Fitting an antibody to a TusA family sulfurtransferase

The surface this antibody covers is a largely helical face of a TusA family sulfurtransferase from Bacillales. Methionine, valine and tryptophan side chains form a nonpolar patch there, with several lysines around it. The structures and binding effects described here are all model predictions, and none is an experimental measurement.

Target sequence: MSEPTVTESVDARGSYCPGPLMELVKTIKSAQVGDVIEILSNDEGSAKDIPVWVKKMKHELVYRKKVNDYWKIAIRKKH

Starting antibody, heavy and light variable domains: VH: QVQLQQSGAELVKPGASVKLSCKASGYTYLYYFSHWVKQRPGQGLEWIGEIYLYYGVTNYNQIFEGKATLTVDKSSTTAYLQLSSLTSEDSAVYYCAREFSPPIGMEYWGQGTSVTVSS VL: DIVMTQSPSSLTVTAGEKVTMTCKSSQSYDEDDEYDLIVTWYQQIPGQPPKLLIYWFSDRLSGVPDRFTGSGSGTDFTLTISSVQAEDLAVYYCQNEYGGTATFGVGTKLELK

Predicted complex (target, then binder):
């Protein structure tokens, strides 16, 4: 299945945990249910904390993949 | 430095409800999970549930659904645990704890609040 | 629901000894989805609130002595204390988190001779 259309992509590269997660948290506030938000991060801590946070918050982890030397992490707002 | 101050001991009758509080001081950051943990005398730890302060999203241990209700007051950075329909099985120490980053776990703990349910 | 089977229930040892205690989860974690099952270890000294020691299976919290080591995979997890000190007298709890729900083991009580 092809990847869904990303509604907003936020570049958080250069930031350390929990900085990229905080960008996601704030971006979700203004997003609509069903929106797909992508976070770019080159921090390994963020590759751990974002997926865990997304699951605890009952959102959907769409993908988590490493591209070259950074992570692309996409979530779908469920509520 | 995060410090968690819990409300004082409660002596309550069966069938009543009680609302326990856990106030953070020295830190006003709202991007936390607040956890609640029960410990009966001489017993182990039981996880009750968690609430994310900023959004109010909750996760409960299934055995506490219907017994426990977690709420927050963001303006005072206070988390609450309400226990309903109290029985002697609810007599315990109740800890609040904060999880700063999800994979780390409960790094900061309150001192505990004793609840005694007696007729 | 996940059951955490913690063993042994108690240990009595001499200061300086190496001790190992275990937790066994009823659910194995998926290495492709490692954030579905997370294992954490807590110490509780009598009369005190619990204290976090090890998170994410093996990561030691800042300030925790390096004699404490967490390890394990699949369903079997261990906490090892390489040289037990007098201040280590406590009950040790493992905790797993699966699907947003956390569960504590029943605890292992460590006593010194």
């Amino acid at each position: 299945m092809s990847e869904p259309t990303v509604t907003e992509s936020v570049d958080a590269r250069g930031s350390y945990c929990p900085g990229p997660l905080m960008e996601l948290v704030k971006t979700i506030k203004s997003a609509q249910v069903g929106d797909v938000i992508e976070i770019l991060s080159n921090d390994e801590g963020s590759a751990k904390d974002i997926p865990v946070w997304v699951k605890k918050m009952k959102h959907e982890l769409v993908y988590r993949k490493k591209v070259n030397d950074y992570w692309k992490i996409a979530i779908r707002k469920k509520h | 430095q995060v410090q968690l101050q819990q409300s004082g001991a409660e002596l309550v009758k069966p069938g009543a409800s009680v609302k326990l509080s856990c106030k953070a001081s020295g830190y006003t950051y709202l991007y936390y999970f607040s956890h609640w943990v029960k410990q009966r005398p001489g017993q182990g730890l039981e996880w009750i549930g968690e609430i994310y302060l900023y959004y109010g999203v909750t996760n409960y241990n299934q055995i506490f659904e219907g017994k426990a209700t977690l709420t927050v007051d963001k303006s005072s950075t206070t988390a609450y645990l309400q226990l309903s329909s109290l029985t002697s099985e609810d007599s315990a120490v109740y800890y609040c704890a904060r999880e700063f980053s999800p994979p780390i776990g409960m790094e900061y703990w309150g001192q505990g609040t004793s609840v005694t349910v007696s007729s | 629901d996940i059951v955490m089977t913690q063993s042994p229930s108690s240990l009595t040892v001499t200061a300086g000894e190496k001790v190992t205690m275990t937790c066994k989860s009823s659910q194995s974690y998926d290495e492709d989805d490692e954030y579905d099952l997370i294992v954490t270890w807590y110490q509780q000294i009598p009369g005190q609130p619990p204290k976090l020691l090890i998170y994410w299976f093996s990561d030691r919290l800042s300030g925790v002595p390096d004699r404490f080591t967490g390890s394990g995979s699949g369903t079997d997890f261990t906490l090892t204390i390489s040289s037990v000190q007098a201040e280590d007298l406590a009950v040790y709890y493992c905790q797993n988190e699966y699907g947003g729900t956390a569960t504590f083991g029943v605890g292992t009580k460590l006593e010194l001779k």

Numbering runs sequentially along each chain and follows no antibody scheme. Antibody residues are marked heavy or light, and unmarked residues belong to the target. Each design is made from the incumbent, the best antibody so far, and is compared with it.

The first design is heavy Y55N, in CDR-H2. The tyrosine lies against K29 and M57 and hydrogen bonds to the backbone of V25 and K29. Predicted affinity is essentially unchanged, so the starting antibody remains the incumbent. Asparagine only grazes M57, but heavy Y52 and heavy Y54 now reach V25, and heavy N59 hydrogen bonds to K58. These neighbours may make up for the missing ring.

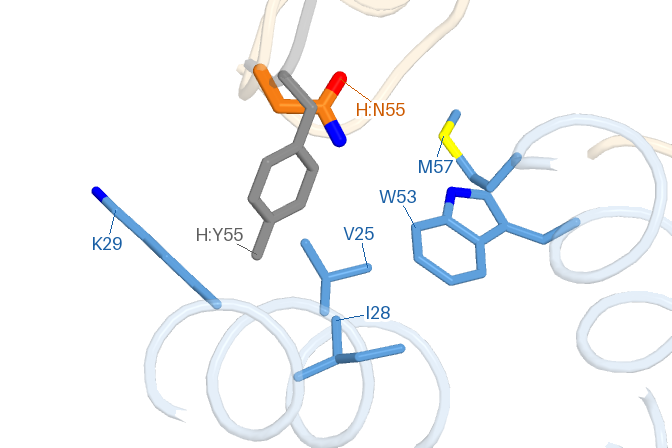
Heavy Y55N near V25, K29 and M57, with the old side chain gray, the new one orange and target residues blue, as in all close-ups. Throughout, dashed lines are the polar contacts of just the one model drawn; the discussion ignores those that don't recur across predictions.

Heavy N59I/light E97N changes two partners of K56. The asparagine, in CDR-H2, hydrogen bonds to its backbone, and the glutamate, in CDR-L3, forms a salt bridge with its side chain. Predicted affinity falls sharply. The complex cannot be placed reliably, so the new contacts are unknown. Isoleucine has no polar group and asparagine no charge, which could leave K56 poorly held, but either edit might be responsible.

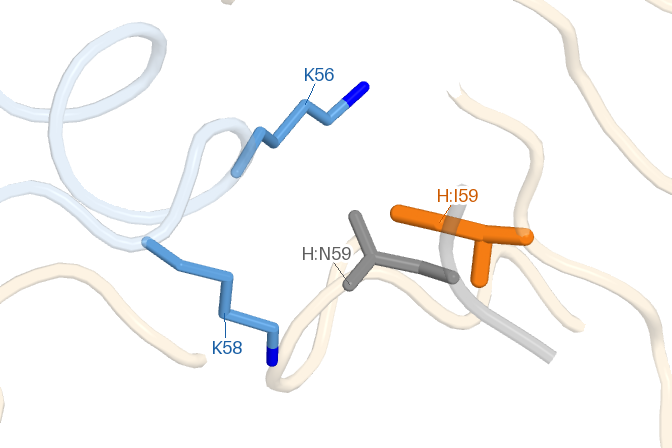
Heavy N59I with target K56 and K58.

Heavy E99D/light Y35V shortens two side chains. The CDR-H3 glutamate pairs with K56, while the CDR-L1 tyrosine spreads over P51, L61 and R64. This design has lower predicted affinity. Aspartate keeps the salt bridge, but valine reaches only P51, and heavy P102 slips off K56. Lost packing is a plausible cause, though the two edits cannot be separated.

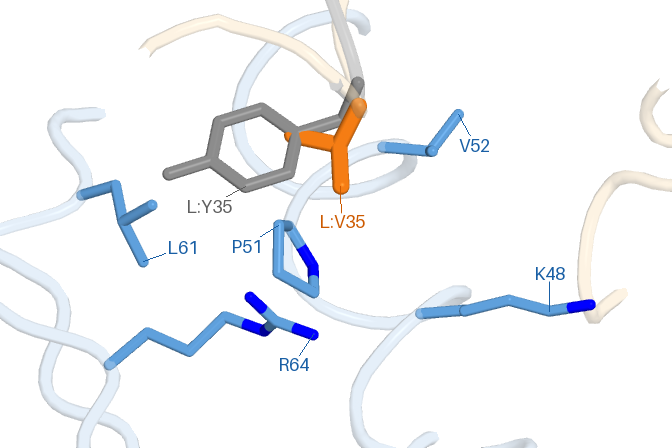
Light Y35V beside target P51, L61 and R64.

In heavy Y52H/light Y35P, that light-chain tyrosine is replaced along with a CDR-H2 tyrosine resting on W53 and M57. Predicted affinity is much lower. Histidine retains only M57, and proline scarcely meets R64. Heavy F33 also leaves W53, among other shifts nearby. Coverage thins on both chains, and proline may additionally distort its loop. Both designs that remove light Y35 have lost ground, although neither changes it alone.

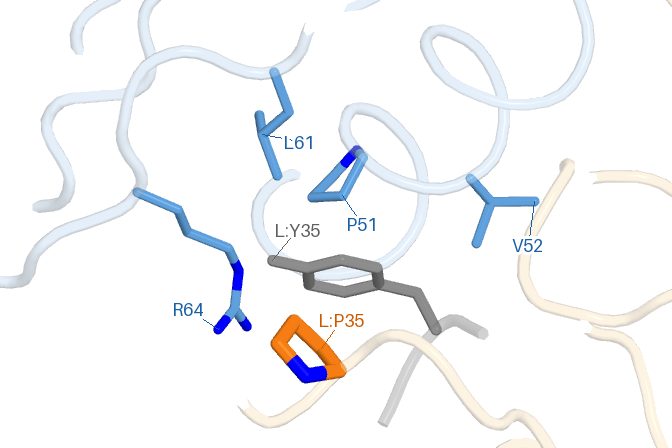
Light Y35P with target P51, V52, L61 and R64.

Heavy Y31W/Y54F exchanges two aromatic residues. Heavy Y31, in CDR-H1, covers M22 and V25, and heavy Y54, in CDR-H2, both lies along K29 and hydrogen bonds to it. The result is a steep fall in predicted affinity. Tryptophan keeps the old contacts and adds K26, while phenylalanine touches V25 and K29 but cannot form the hydrogen bond. That lost bond or an awkward fit of the larger ring could contribute, but the contacts hardly explain so large a drop.

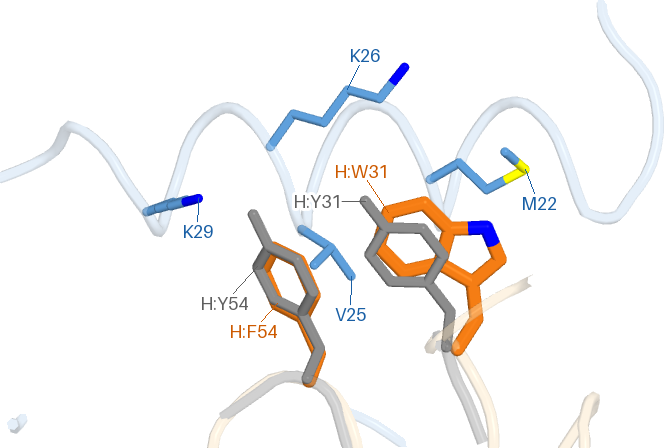
Heavy Y31W/Y54F against target M22, V25, K26 and K29.

Heavy E99R reverses the charge of the CDR-H3 glutamate that forms a salt bridge with K56. Predicted affinity falls. The arginine puts a positive charge close to the lysine, and heavy P102 loses its contact with K56. Repulsion probably outweighs the packing gained elsewhere on L21, V25 and V52.

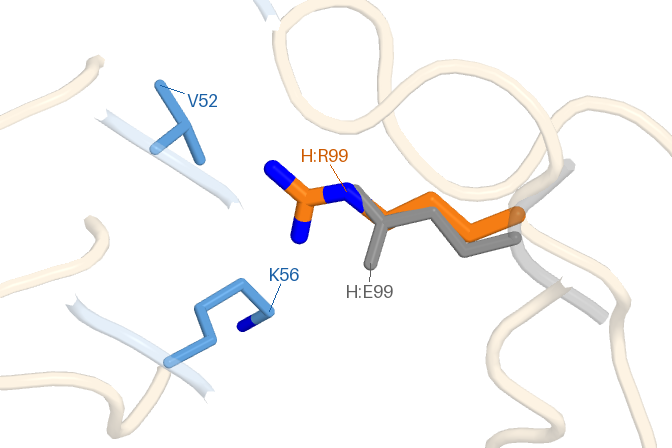
Heavy E99R next to target V52 and K56.

Light D36I replaces a CDR-L1 aspartate that sits against K55 and forms a salt bridge with it. There is no appreciable change in predicted affinity, and the incumbent stays. Isoleucine gives up K55 and only brushes P51. The ion pair seems to contribute little, as often happens when water competes for both charges.

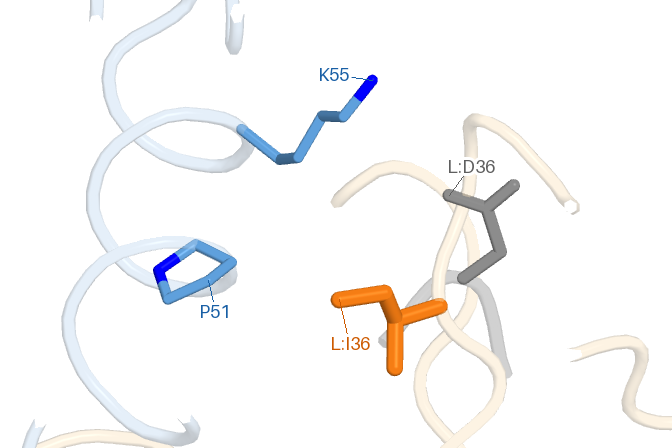
Light D36I with target P51 and K55.

Light W56Y changes the CDR-L2 tryptophan that rests against K48. Predicted affinity holds level, so the edit is not kept. Tyrosine makes the same contact, suggesting that either ring offers enough flat surface for the hydrocarbon part of this lysine.

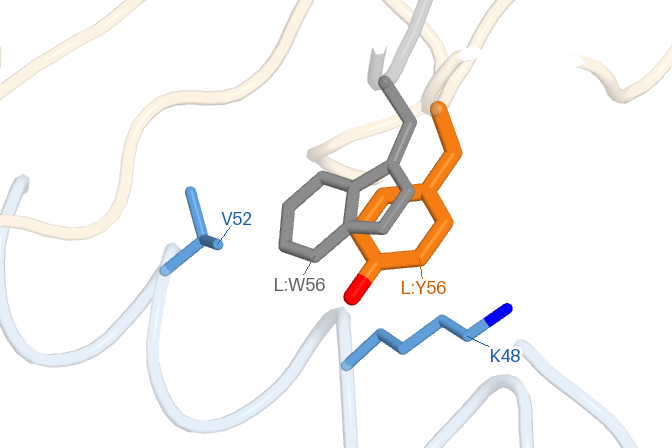
Light W56Y beside target K48 and V52.

Heavy Y29R/F33W alters CDR-H1, where the tyrosine just skims M22 and the phenylalanine meets W53, K56 and M57. Design and incumbent are about equal in predicted affinity, and the incumbent stands. Arginine finds no lasting partner, while tryptophan keeps K56 and M57 but loses W53. The tyrosine probably had little to lose, and the larger ring appears to do enough of the phenylalanine's job.

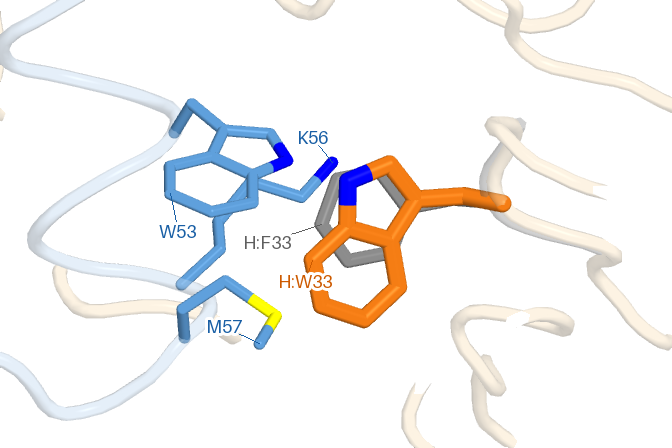
Heavy F33W with target W53, K56 and M57.

Heavy Y54N/P102Y replaces the tyrosine bonded to K29 and a CDR-H3 proline nestled against V52, W53 and K56. Predicted affinity is lower. Asparagine makes no consistent contact, and heavy Y55 loses its bond to the K29 backbone. The new tyrosine lies on C17, P18, L21 and D49, away from the proline's former partners. That new surface apparently does not repay what is surrendered at the two sites.

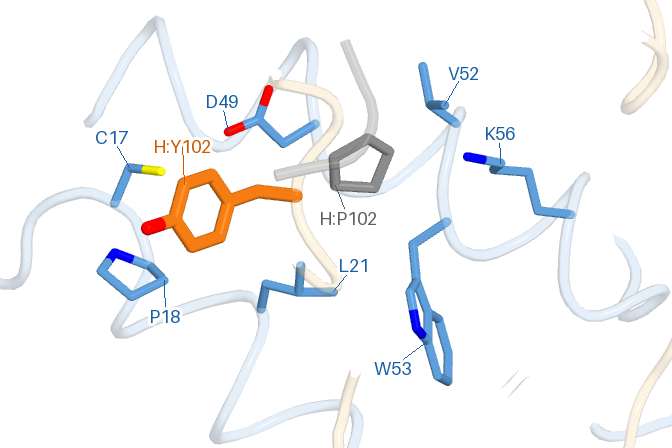
Heavy P102Y among target C17, P18, L21, D49, V52, W53 and K56.

Heavy Y55R returns to the tyrosine that lies on K29 and M57 and bonds to the backbone of V25 and K29. Predicted affinity drops a long way. No trustworthy binding position emerges, so any explanation is tentative. Since the small, neutral asparagine is tolerated here, losing the ring is unlikely to be the whole cause. A long, positive side chain beside K29 is the more likely problem.

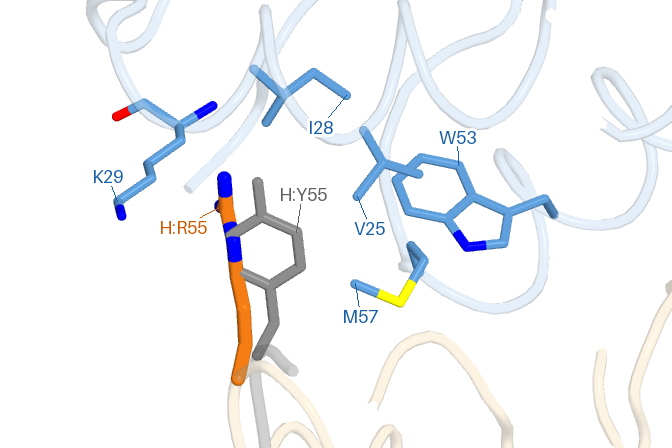
Heavy Y55R laid onto the incumbent's pose, near target V25, K29 and M57.

Heavy Y52N changes only the CDR-H2 tyrosine on W53 and M57. Predicted affinity stays about where it was, and the edit is set aside. Asparagine keeps M57, while heavy F33 leaves W53 and heavy Y55 loses its backbone bonds. CDR-H1 seems to compensate: heavy Y29 reaches P18, heavy Y32 reaches L21, and the backbone of heavy Y31 hydrogen bonds to W53.

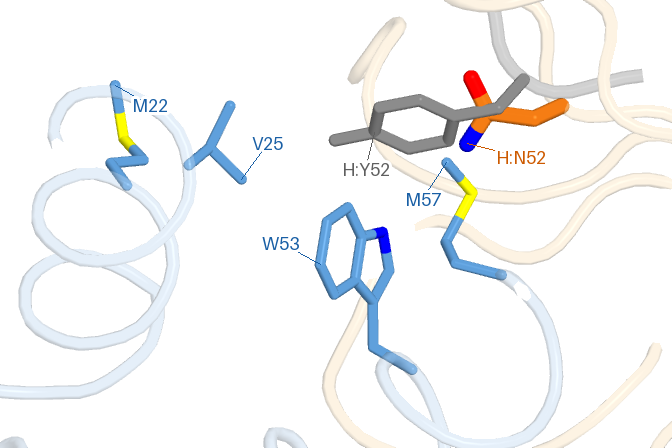
Heavy Y52N with target M22, V25, W53 and M57.

Heavy Y54N/Y55W edits the adjacent tyrosines that both lie on K29, one hydrogen bonding to that lysine and the other to the backbone there and at V25. For this pair, predicted affinity is far lower. Asparagine hardly reaches K29, and tryptophan covers V25, K29 and M57 without the backbone bonds. Its bulk may be hard to accommodate. Every design lacking heavy Y54 has also fared poorly, but always with a second edit present.

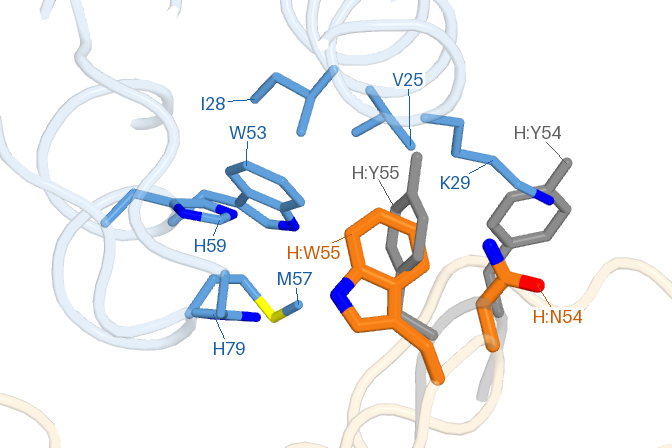
Heavy Y54N/Y55W near target V25, I28, K29, W53 and M57.

Heavy F100M swaps the CDR-H3 phenylalanine that touches P18 for a flexible nonpolar side chain. Predicted affinity barely moves, leaving the incumbent in place. Methionine makes no steady contact with the target, so the packing on P18 appears dispensable.

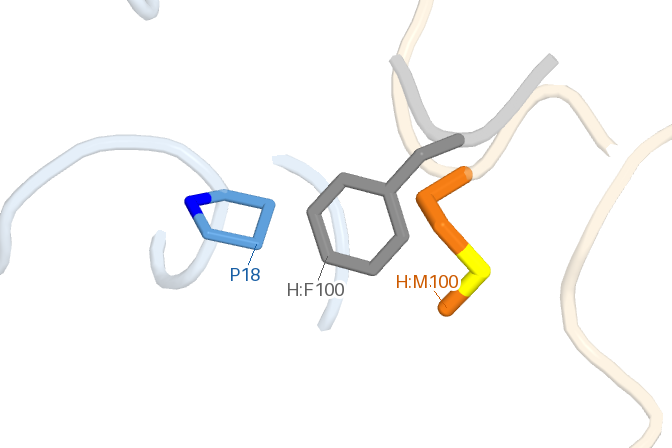
Heavy F100M beside target P18.

Heavy V57F enlarges a CDR-H2 valine whose partner is the target's M57. Predicted affinity rises, and this design becomes the incumbent. The ring keeps M57 and extends to K58 and H79, while heavy Y52 and heavy Y54 gain contact with V25. The broader packing seems to outweigh two costs: the backbone of heavy T58 loses its hydrogen bond to K58, and heavy K74 comes near the like-charged K29.

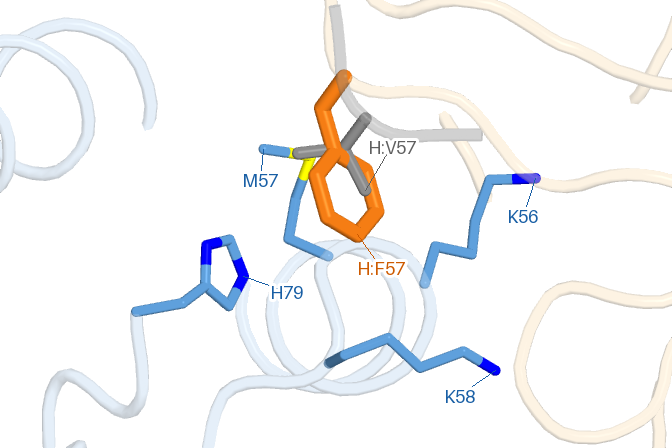
Heavy V57F against target K56, M57, K58 and H79.

Heavy Y55F/E99Q is built on heavy V57F. In this incumbent the tyrosine contacts V25, K29, W53 and M57 and retains its backbone bonds, and the glutamate pairs with K56. Predicted affinity is higher, so both edits are carried forward. Phenylalanine gives up the hydrogen bonds but keeps the packing and adds I28. Glutamine hydrogen bonds to K56, heavy S101 bonds to D49, and heavy P102 trades K56 for L21.

A plain ring may suit this nonpolar patch, and a neutral partner may be enough for K56, which still has heavy E50 and light E97 to balance its charge. Neither edit is tested alone, so the gain belongs to the pair.

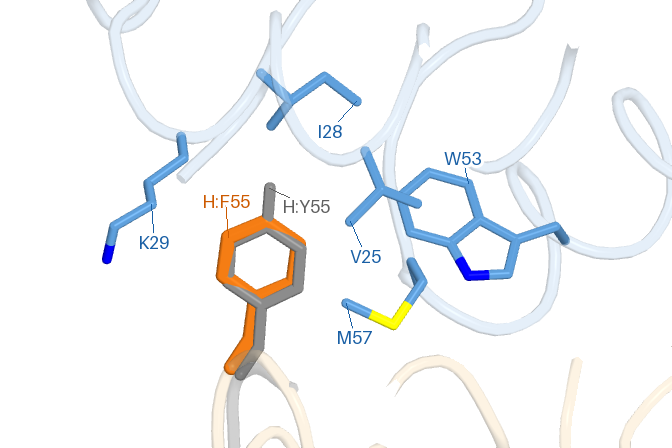
Heavy Y55F among target V25, I28, K29, W53 and M57.

Heavy Y29G removes a CDR-H1 side chain that, in the new incumbent, rests on M22. Predicted affinity is much the same, and the tyrosine is retained. Glycine has no stable contact with the target. Together with the earlier arginine variant, this suggests that the position adds little.

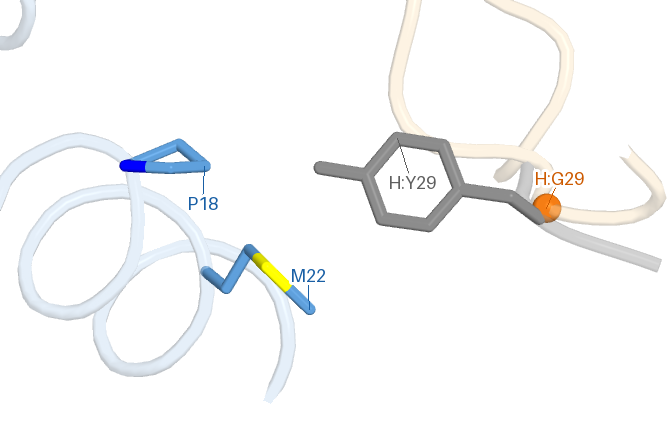
Heavy Y29G with target P18 and M22.

Heavy Y52V shrinks a tyrosine that now spans V25, W53 and M57. Predicted affinity falls, and the incumbent holds. Valine touches only M57, heavy F55 loses I28, and heavy S101 loses its bond to D49. The tyrosine may support neighbouring contacts as well as its own. Asparagine is tolerated here in the starting antibody, so the difference could lie in the changed background or in the compensating CDR-H1 contacts, which valine does not bring.

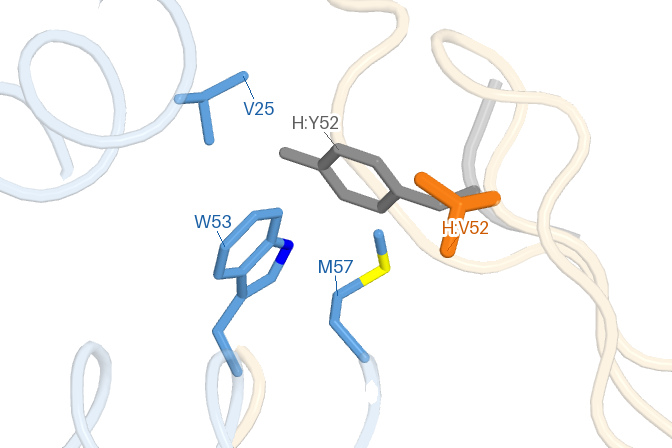
Heavy Y52V beside target V25, W53 and M57.

The best design overall is heavy Y55F/V57F/E99Q, with the light chain unchanged. Its predicted affinity is much higher than the starting antibody's, and its interface is modelled with confidence.

Final antibody: VH: QVQLQQSGAELVKPGASVKLSCKASGYTYLYYFSHWVKQRPGQGLEWIGEIYLYFGFTNYNQIFEGKATLTVDKSSTTAYLQLSSLTSEDSAVYYCARQFSPPIGMEYWGQGTSVTVSS VL: DIVMTQSPSSLTVTAGEKVTMTCKSSQSYDEDDEYDLIVTWYQQIPGQPPKLLIYWFSDRLSGVPDRFTGSGSGTDFTLTISSVQAEDLAVYYCQNEYGGTATFGVGTKLELK

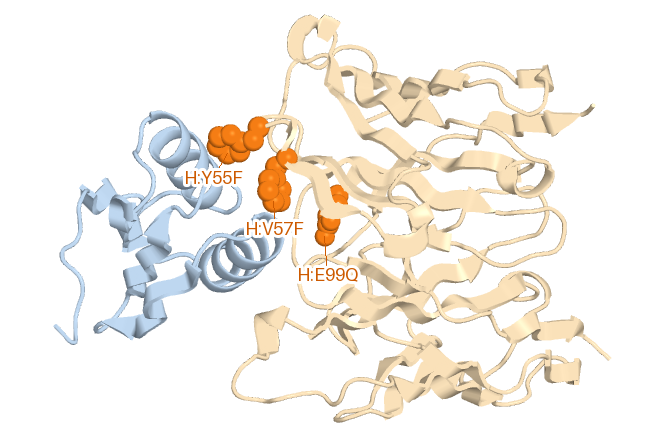
The whole final complex, with the target pale blue, the antibody pale orange and the side chains that differ from the start as orange spheres.

For this target, the predictions favor aromatic coverage of V25, I28, W53 and M57 by CDR-H2. The clearest gain comes from phenylalanine at heavy 57, reaching out to K58 and H79. Phenylalanine at heavy 55 and tyrosine at heavy 52 complete that cover. Heavy Y54 on K29, heavy P102 on V52 and W53, and light Y35 on P51 and R64 also look worth keeping, though the evidence comes only from paired edits.

Around K56, the predictions favor acidic and neutral polar partners: heavy E50 and light E97 for the charge, heavy N59 for the backbone, and heavy 99 able to hydrogen bond without needing a charge of its own. Heavy 29, heavy 100, light 36 and light 56 tolerate the replacements tried. The things to avoid are positive side chains facing K29 or K56, stripping several partners from K56 at once, and assuming that a bigger ring must help, since none of the designs that introduce tryptophan raises predicted affinity.